# Binder design review: a bacterial CN hydrolase domain

The target is a bacterial protein containing a CN hydrolase domain. Its site consists mostly of β-strands with many hydrophobic side chains, bordered by loops and a short stretch of helix. The starting design, a 69-residue minibinder, pairs its first and sixth strands with target strands.

Target sequence: MVIGFMICTEVMFTEWARHYGRQGVNILAVPRATPPHARWEVAPRMAAISSGAFVISSNHAGNQLFGGRGLIIDPDGEILAETSRQTPFVTAEIDLEVSAQAKKTYPRDVQE

Starting binder: RLRVRFEERPDRGESIIEITSPSGNSLIIHIRYDPRRPTARIIIVDADTGEVIVELLAGPPAIVDVPLN

Computed backbone of the complex, before any changes:
């Protein structure tokens, strides 16, 4: 399996996620440190769509301003599972063939 | 089908991603994120042998191809 790593603000640049997808990445691990606003979930969801990869994104909770909500996201941008401070772990099943097929579909198949 | 167990220690900036194949073989991805730099220290371990397969510091883009049967 091909694992890519995107650090926090890099997830805001959709061209980087798209590049990772074209390199064959099936799983993107994305450590973040963001406040608990829904807007900060848009970026990792879009990274999953742009790359055709599953995104596993942590969220640092230091200094009490950060949300600490981790996410597992499928290549369609759907949140499969989430963590919280109360439940800091989660299990999900993924099928890497879903990622392989996603890379053959719109918008991952659009030439730039 | 792979099973993903995702555990966070958000107060430490640490996360653990365990990926288990249908055969029961596992990889463990340890990530320690430092938002001040920012960088992530990444260690990938074969959970069955304890062998470190990958050790890297991600700040620029990083991609690894790791076998799991």

All structures and binding changes here are computed, with each variant judged by its predicted interface and none measured. Every mutant is built on the best design so far, the baseline, and compared with it. Replacements are always in the binder.

## 1. Positions 15 and 33

Ser15Asn with Tyr33Ala ranks lower than the starting design. In the binder's third strand, Tyr33 lies against target Ile7, Cys8, Pro31 and Arg32, whereas alanine reaches only Pro31. Asn15, in the second strand, gains a hydrogen bond to target Ser58, but binder Pro10 loses its backbone bonds to target His60 and Ala61. Removing the ring plausibly costs more than the new bond returns.

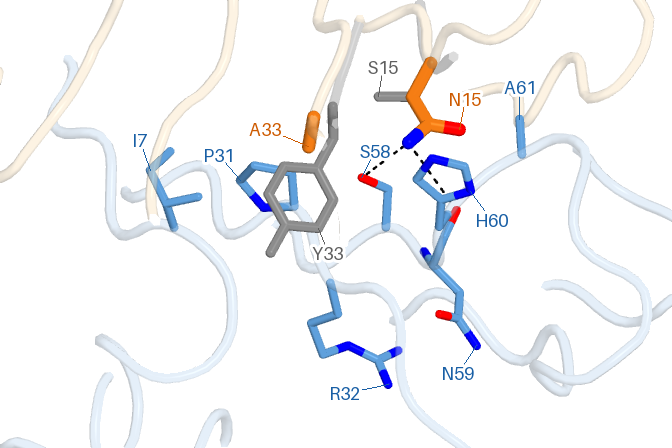
Tyr33Ala and Ser15Asn near target Ile7, Pro31, Arg32 and Ser58, with old side chains in gray, new ones in orange and target residues in blue. Dashes in these pictures mark polar contacts in a single prediction; the text counts only contacts that most of the models share.

## 2. Positions 3, 35, 61 and 66

The mutant carrying Arg3Tyr, Pro35Glu, Pro61Tyr and Val66Met has lower predicted affinity. In the loop before the binder's sixth strand, Tyr61 gains target His19 and keeps Tyr20, but gives up proline's contact with Trp16. Tyr3 loses target Thr91 and Glu35 loses target His60. Met66 adds packing against target Ile3, apparently too little to compensate.

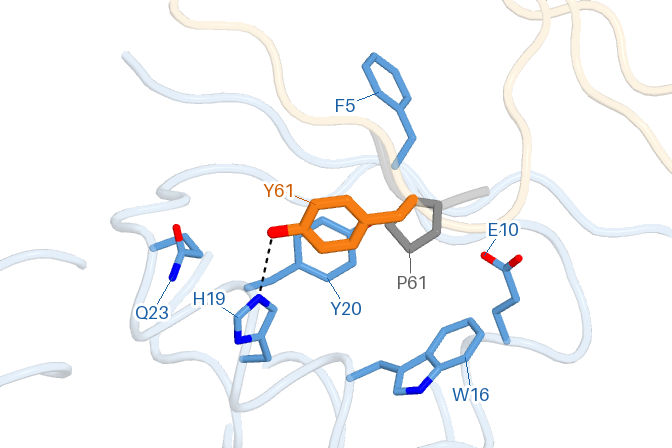
Pro61Tyr beside target Trp16, His19 and Tyr20.

## 3. Positions 2, 10, 33 and 60

With Leu2Glu, Pro10Ala, Tyr33Phe and Pro60Gly, the modelled interaction gets stronger, and this mutant becomes the baseline. Glu2, in the first strand, keeps its backbone pairing with target Ile94 and adds a hydrogen bond to the backbone of Leu96, despite the nearby negative charge of Asp95.

Phe33 retains tyrosine's contacts without the hydroxyl. In the binder's loops, Ala10 packs less than proline but keeps the backbone bonds to target His60 and Ala61, while Gly60 only grazes the target. The new bond at position 2 may help, though no replacement is tested alone.

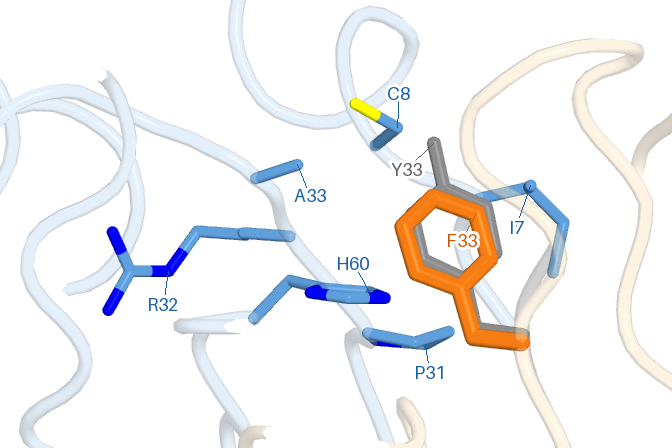
Tyr33Phe among target Ile7, Cys8, Pro31 and Arg32.

## 4. Positions 8 and 62

Glu8Ser and Ala62Ser leave the ranking about the same, so the baseline stays. At the end of the first strand, Ser8 keeps its backbone pairing with target Pro88 but loses glutamate's hydrogen bonds to Asn59, Gly70 and Thr83. Ser62 preserves alanine's contacts with target Phe5 and Tyr20. The glutamate's bonds seem dispensable here, perhaps because binder Ser15 gains one to target Ser58.

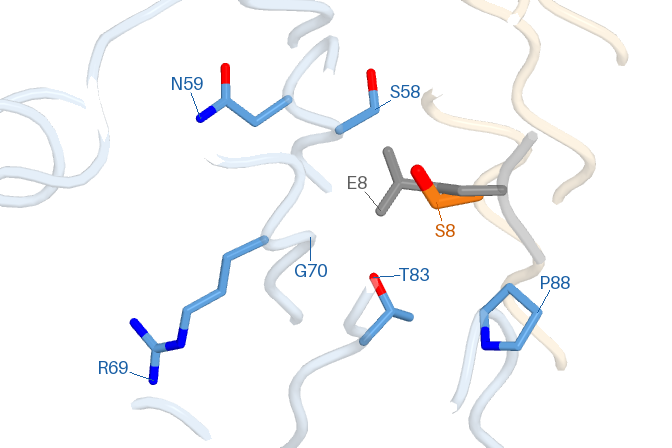
Glu8Ser near target Asn59, Gly70, Thr83 and Pro88.

## 5. Positions 7 and 44

Predicted affinity is far lower with Glu7Gln and Ile44Asn. Gln7 rests on target Phe89 just as glutamate does. Ile44, in the fourth strand, only brushes target Ile3 and Phe5, and asparagine makes no lasting contact. Elsewhere, binder Pro61 loses target Trp16. These modest changes hardly explain the drop, although a polar residue at 44 might unsettle the binder's hydrophobic face.

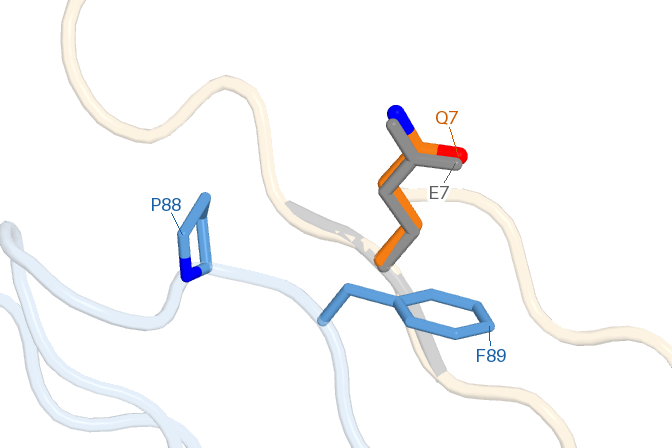
Glu7Gln beside target Pro88 and Phe89.

## 6. Positions 2, 11, 27 and 40

Combining Glu2Met, Asp11Asn, Leu27Tyr and Ala40Leu makes the modelled interaction much weaker. Met2 still touches target Leu96, but its nonpolar side chain cannot supply glutamate's hydrogen bond. Asn11 stays at the fringe, Tyr27 keeps leucine's contact with target Met1, and Leu40 adds packing on target Ile7 and Pro31. The lost bond is one suspect, and crowding by the larger side chains is another.

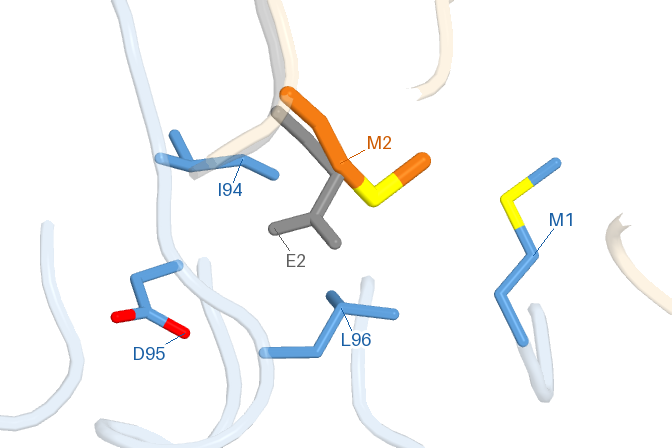
Glu2Met near target Ile94, Asp95 and Leu96.

## 7. Positions 7 and 29

The Glu7Gln, Ile29Arg mutant ranks far lower. Gln7 again keeps target Phe89. Arg29, in the third strand, meets the same target Ile3 and Phe5 as isoleucine, but brings a charge to a hydrophobic patch, which is probably costly. Binder Glu2 also loses its bond to target Leu96. Since Glu7Gln is shared with mutant 5, it could contribute to both declines.

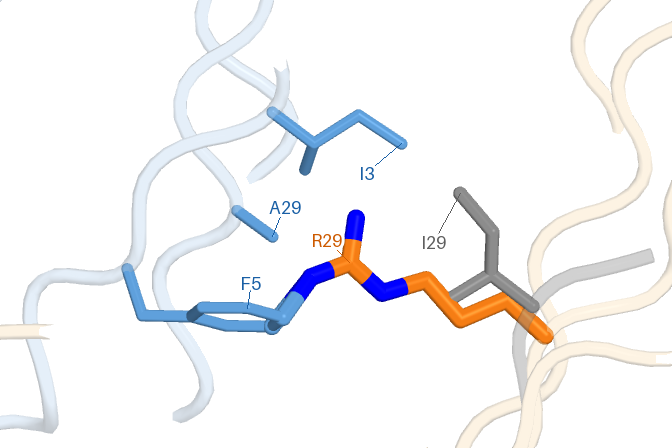
Ile29Arg against target Ile3 and Phe5.

## 8. Positions 2 and 38

Glu2Val together with Pro38Ala gives much lower predicted affinity. Valine keeps the strand pairing and the packing against target Ile94 and Leu96 but, like methionine, loses the hydrogen bond to Leu96. In the loop after the third strand, Ala38 scarcely reaches target Ile7, on which proline rests. Either loss could matter, and removing proline may also loosen the loop.

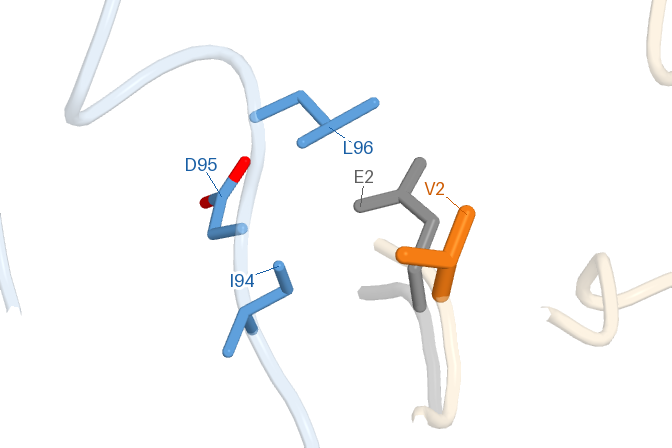
Glu2Val beside target Ile94, Asp95 and Leu96.

## 9. Positions 1, 11, 33 and 35

Arg1Gln, Asp11Ser, Phe33Leu and Pro35Val leave the modelled interaction essentially unchanged, and none is kept. Gln1 trades a salt bridge with target Glu93 for packing on Ile94, while Ser11 remains peripheral. Leu33 holds target Pro31 and Arg32 but loses Ile7 and Cys8, and Val35 shifts from target His60 and Phe66 to Ala33. A sizeable aliphatic residue thus appears workable at 33, possibly helped by binder Ala40 picking up target Ile7.

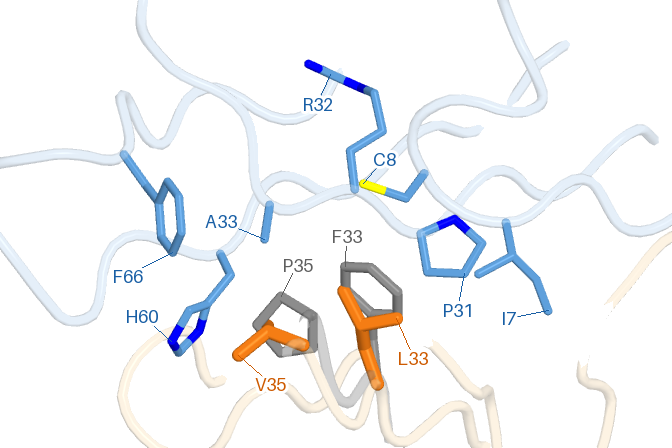
Phe33Leu and Pro35Val near target Pro31, Arg32, Ala33 and His60.

## 10. Positions 6 and 33

The Phe6Leu, Phe33Tyr mutant ranks about level with the baseline, which stays. In the first strand, Leu6 still occupies the pocket lined by target Ile56, Gly70, Ile72 and Thr83, but no longer packs against Ser57, Ser58 or Val90. Binder Val4 gains target Ile56 and Ile72, perhaps making up for the smaller side chain. Tyr33 keeps phenylalanine's contacts and adds target Ala33.

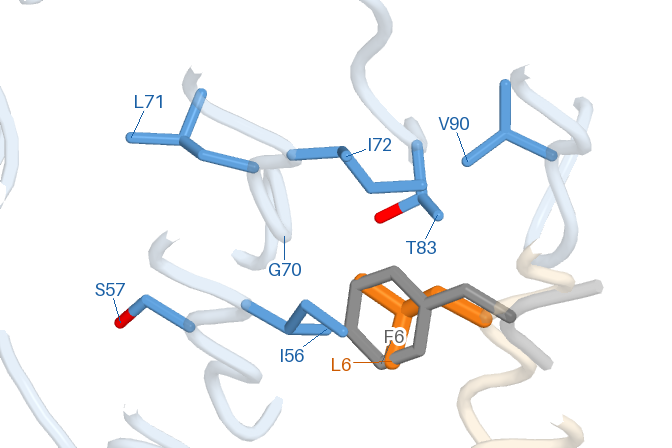
Phe6Leu among target Ile56, Gly70, Ile72 and Thr83.

## 11. Positions 2, 31, 42 and 59

The modelled interaction weakens with Glu2Gln, Ile31Phe, Ile42Ser and Gly59Gln. Gln2 keeps the bond to target Leu96 and removes the like-charge pairing with Asp95, so the cause may lie elsewhere. Phe31 adds target Ser58 to its contact with Pro31, and Gln59 hardly meets the target. Ser42, in the fourth strand, still touches target Phe5, but a small polar group probably covers that ring less well than isoleucine.

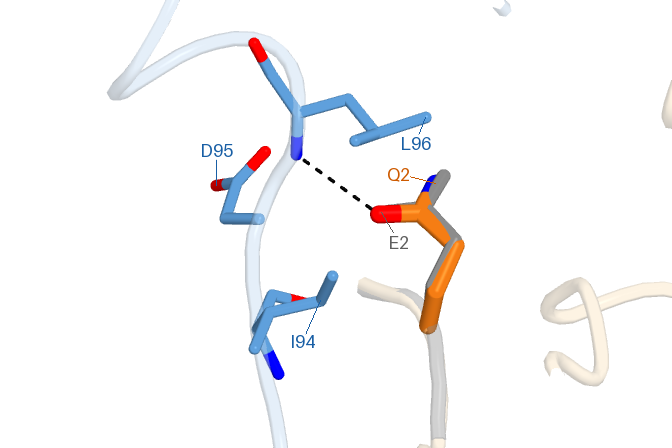
Glu2Gln near target Ile94, Asp95 and Leu96.

## 12. Positions 33 and 62

Phe33Asp with Ala62Trp ranks lower. Asp33 keeps target Pro31 and forms a hydrogen bond to His60, but leaves Ile7, Cys8 and Arg32. Trp62 reaches no more target residues than alanine despite its bulk. As with alanine in mutant 1, the result suggests that position 33 needs a substantial nonpolar surface, though the tryptophan may share the blame.

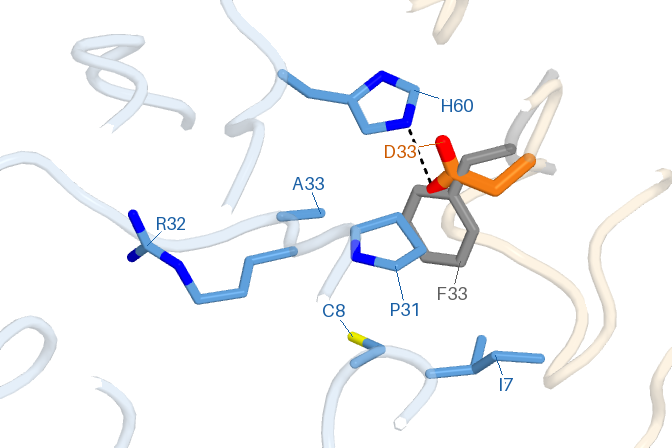
Phe33Asp near target Ile7, Pro31, Arg32 and His60.

## 13. Positions 6, 10, 31 and 33

Predicted affinity is lower for Phe6Tyr, Ala10Pro, Ile31Leu and Phe33Tyr. Tyr6 brings a hydroxyl into the pocket and loses target Ser57 and Ile72. Pro10 lacks alanine's backbone bonds to target His60 and Ala61, although proline makes them in the starting design, hinting at a shifted loop. Leu31 moves from target Pro31 to Phe5. Tyr33 keeps its packing and is tolerated in mutant 10, so the other replacements are likelier causes.

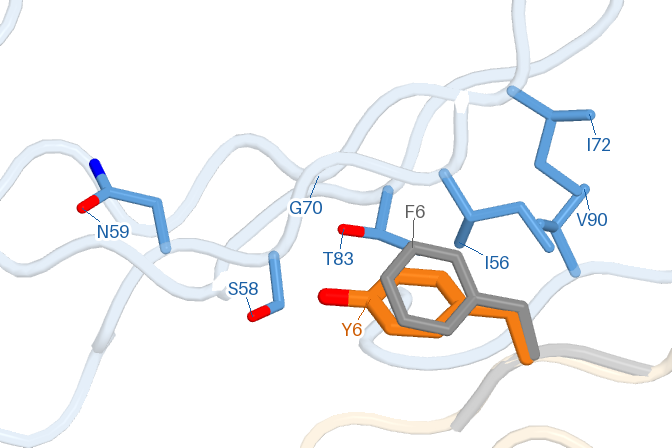
Phe6Tyr among target Ile56, Gly70, Ile72 and Val90.

## 14. Positions 63 and 68

Ile63Leu and Leu68Phe make no real difference to predicted affinity and are not carried forward. In the sixth strand, Leu63 keeps target Tyr20, Gln23 and Val25 and adds Val2. Near the binder's C-terminus, Phe68 keeps target Met1 and adds Leu96. Both positions already have hydrophobic partners, which may be why extra contact brings little.

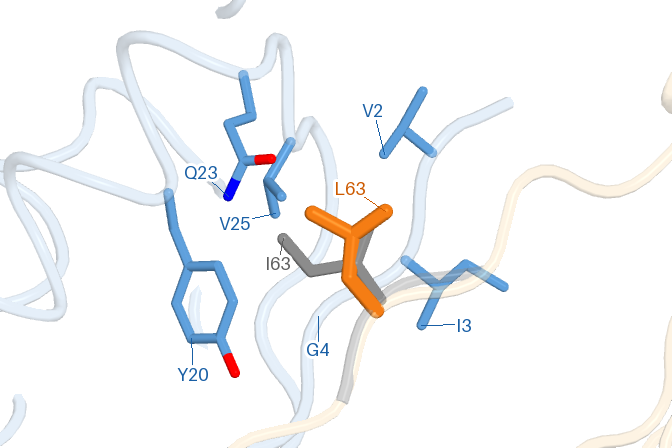
Ile63Leu beside target Val2, Tyr20, Gln23 and Val25.

## 15. Positions 8 and 61

The Glu8Asp, Pro61Met mutant ranks higher and becomes the baseline. The shorter Asp8 keeps the hydrogen bonds to the backbone of target Asn59 and Gly70, and packs against Thr83 instead of bonding to it. Met61 gives up target Glu10 but spans Trp16, His19 and Tyr20, while binder Gly60 gains a backbone bond to target Glu10.

Flexible methionine may suit this aromatic helix face, since it reaches His19 without losing Trp16 as tyrosine does in mutant 2. Its contribution cannot be separated from that of Asp8.

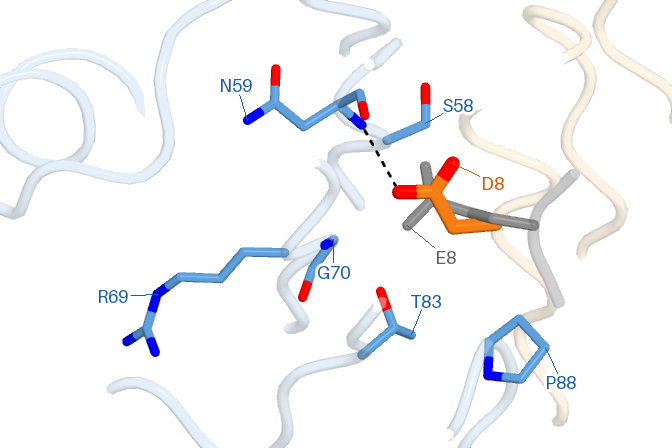
Glu8Asp near target Ser58, Asn59, Gly70 and Thr83.

## 16. Positions 7, 12, 17 and 35

With Glu7Met, Arg12Lys, Ile17Met and Pro35Gln, the modelled interaction is about as strong as before, and the baseline stands. Met7 adds target Pro88 to Phe89, Met17 adds target Ala29 to Ile56, and Gln35 gains target Ala33 and a hydrogen bond to His60. Lys12 stays marginal, like arginine. The added contacts bring no clear gain, but they suggest that position 7 need not be acidic.

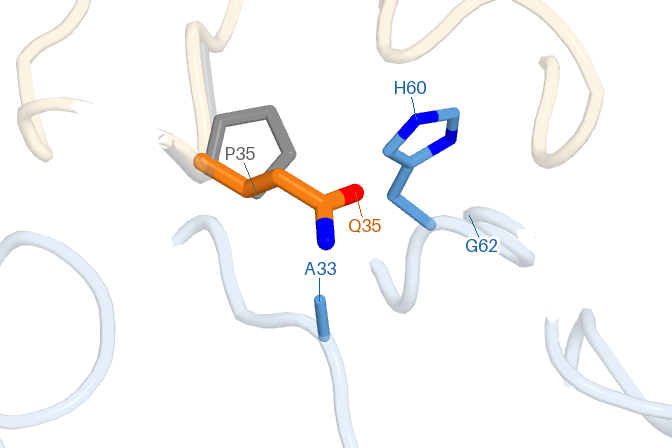
Pro35Gln beside target Ala33 and His60.

## The final design

Mutant 15 is the best design overall and ranks far higher than the start, with a confidently predicted interface. It carries Leu2Glu, Glu8Asp, Pro10Ala, Tyr33Phe, Pro60Gly and Pro61Met.

Final binder: RERVRFEDRADRGESIIEITSPSGNSLIIHIRFDPRRPTARIIIVDADTGEVIVELLAGGMAIVDVPLN

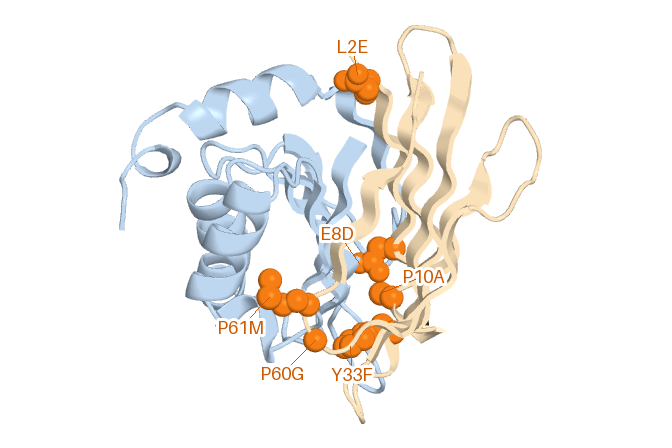
The final complex, with the target in pale blue, the binder in pale orange and side chains that differ from the start as orange spheres.

## What this target wants

The predictions favor a binder that pairs with two target strands. Binder positions 2, 4, 6 and 8 run along target Pro88 to Ile94, and positions 62, 64 and 66 along target Met1 to Phe5.

Between these edges, the models favor hydrophobic side chains: phenylalanine or leucine at 6 by target Ile56 and Ile72, isoleucine at 29 and 42 by target Ile3 and Phe5, and phenylalanine, tyrosine or leucine at 33 by target Pro31 and Arg32. Around the rim, the preferred combination has Glu2 bonding to the backbone of target Leu96, Asp8 to that of target Asn59 and Gly70, and Gly60 with Met61 beside the target's helix.

Because replacements always come in groups, the cautions are inferences. The predictions argue against alanine or aspartate at 33, charged or polar residues at 29, 42 and 44, and nonpolar residues at 2. Glutamine at 7, alanine at 38 and tyrosine at 6 or 61 also appear only in lower-ranked mutants. Extra contacts alone do not reliably raise predicted affinity.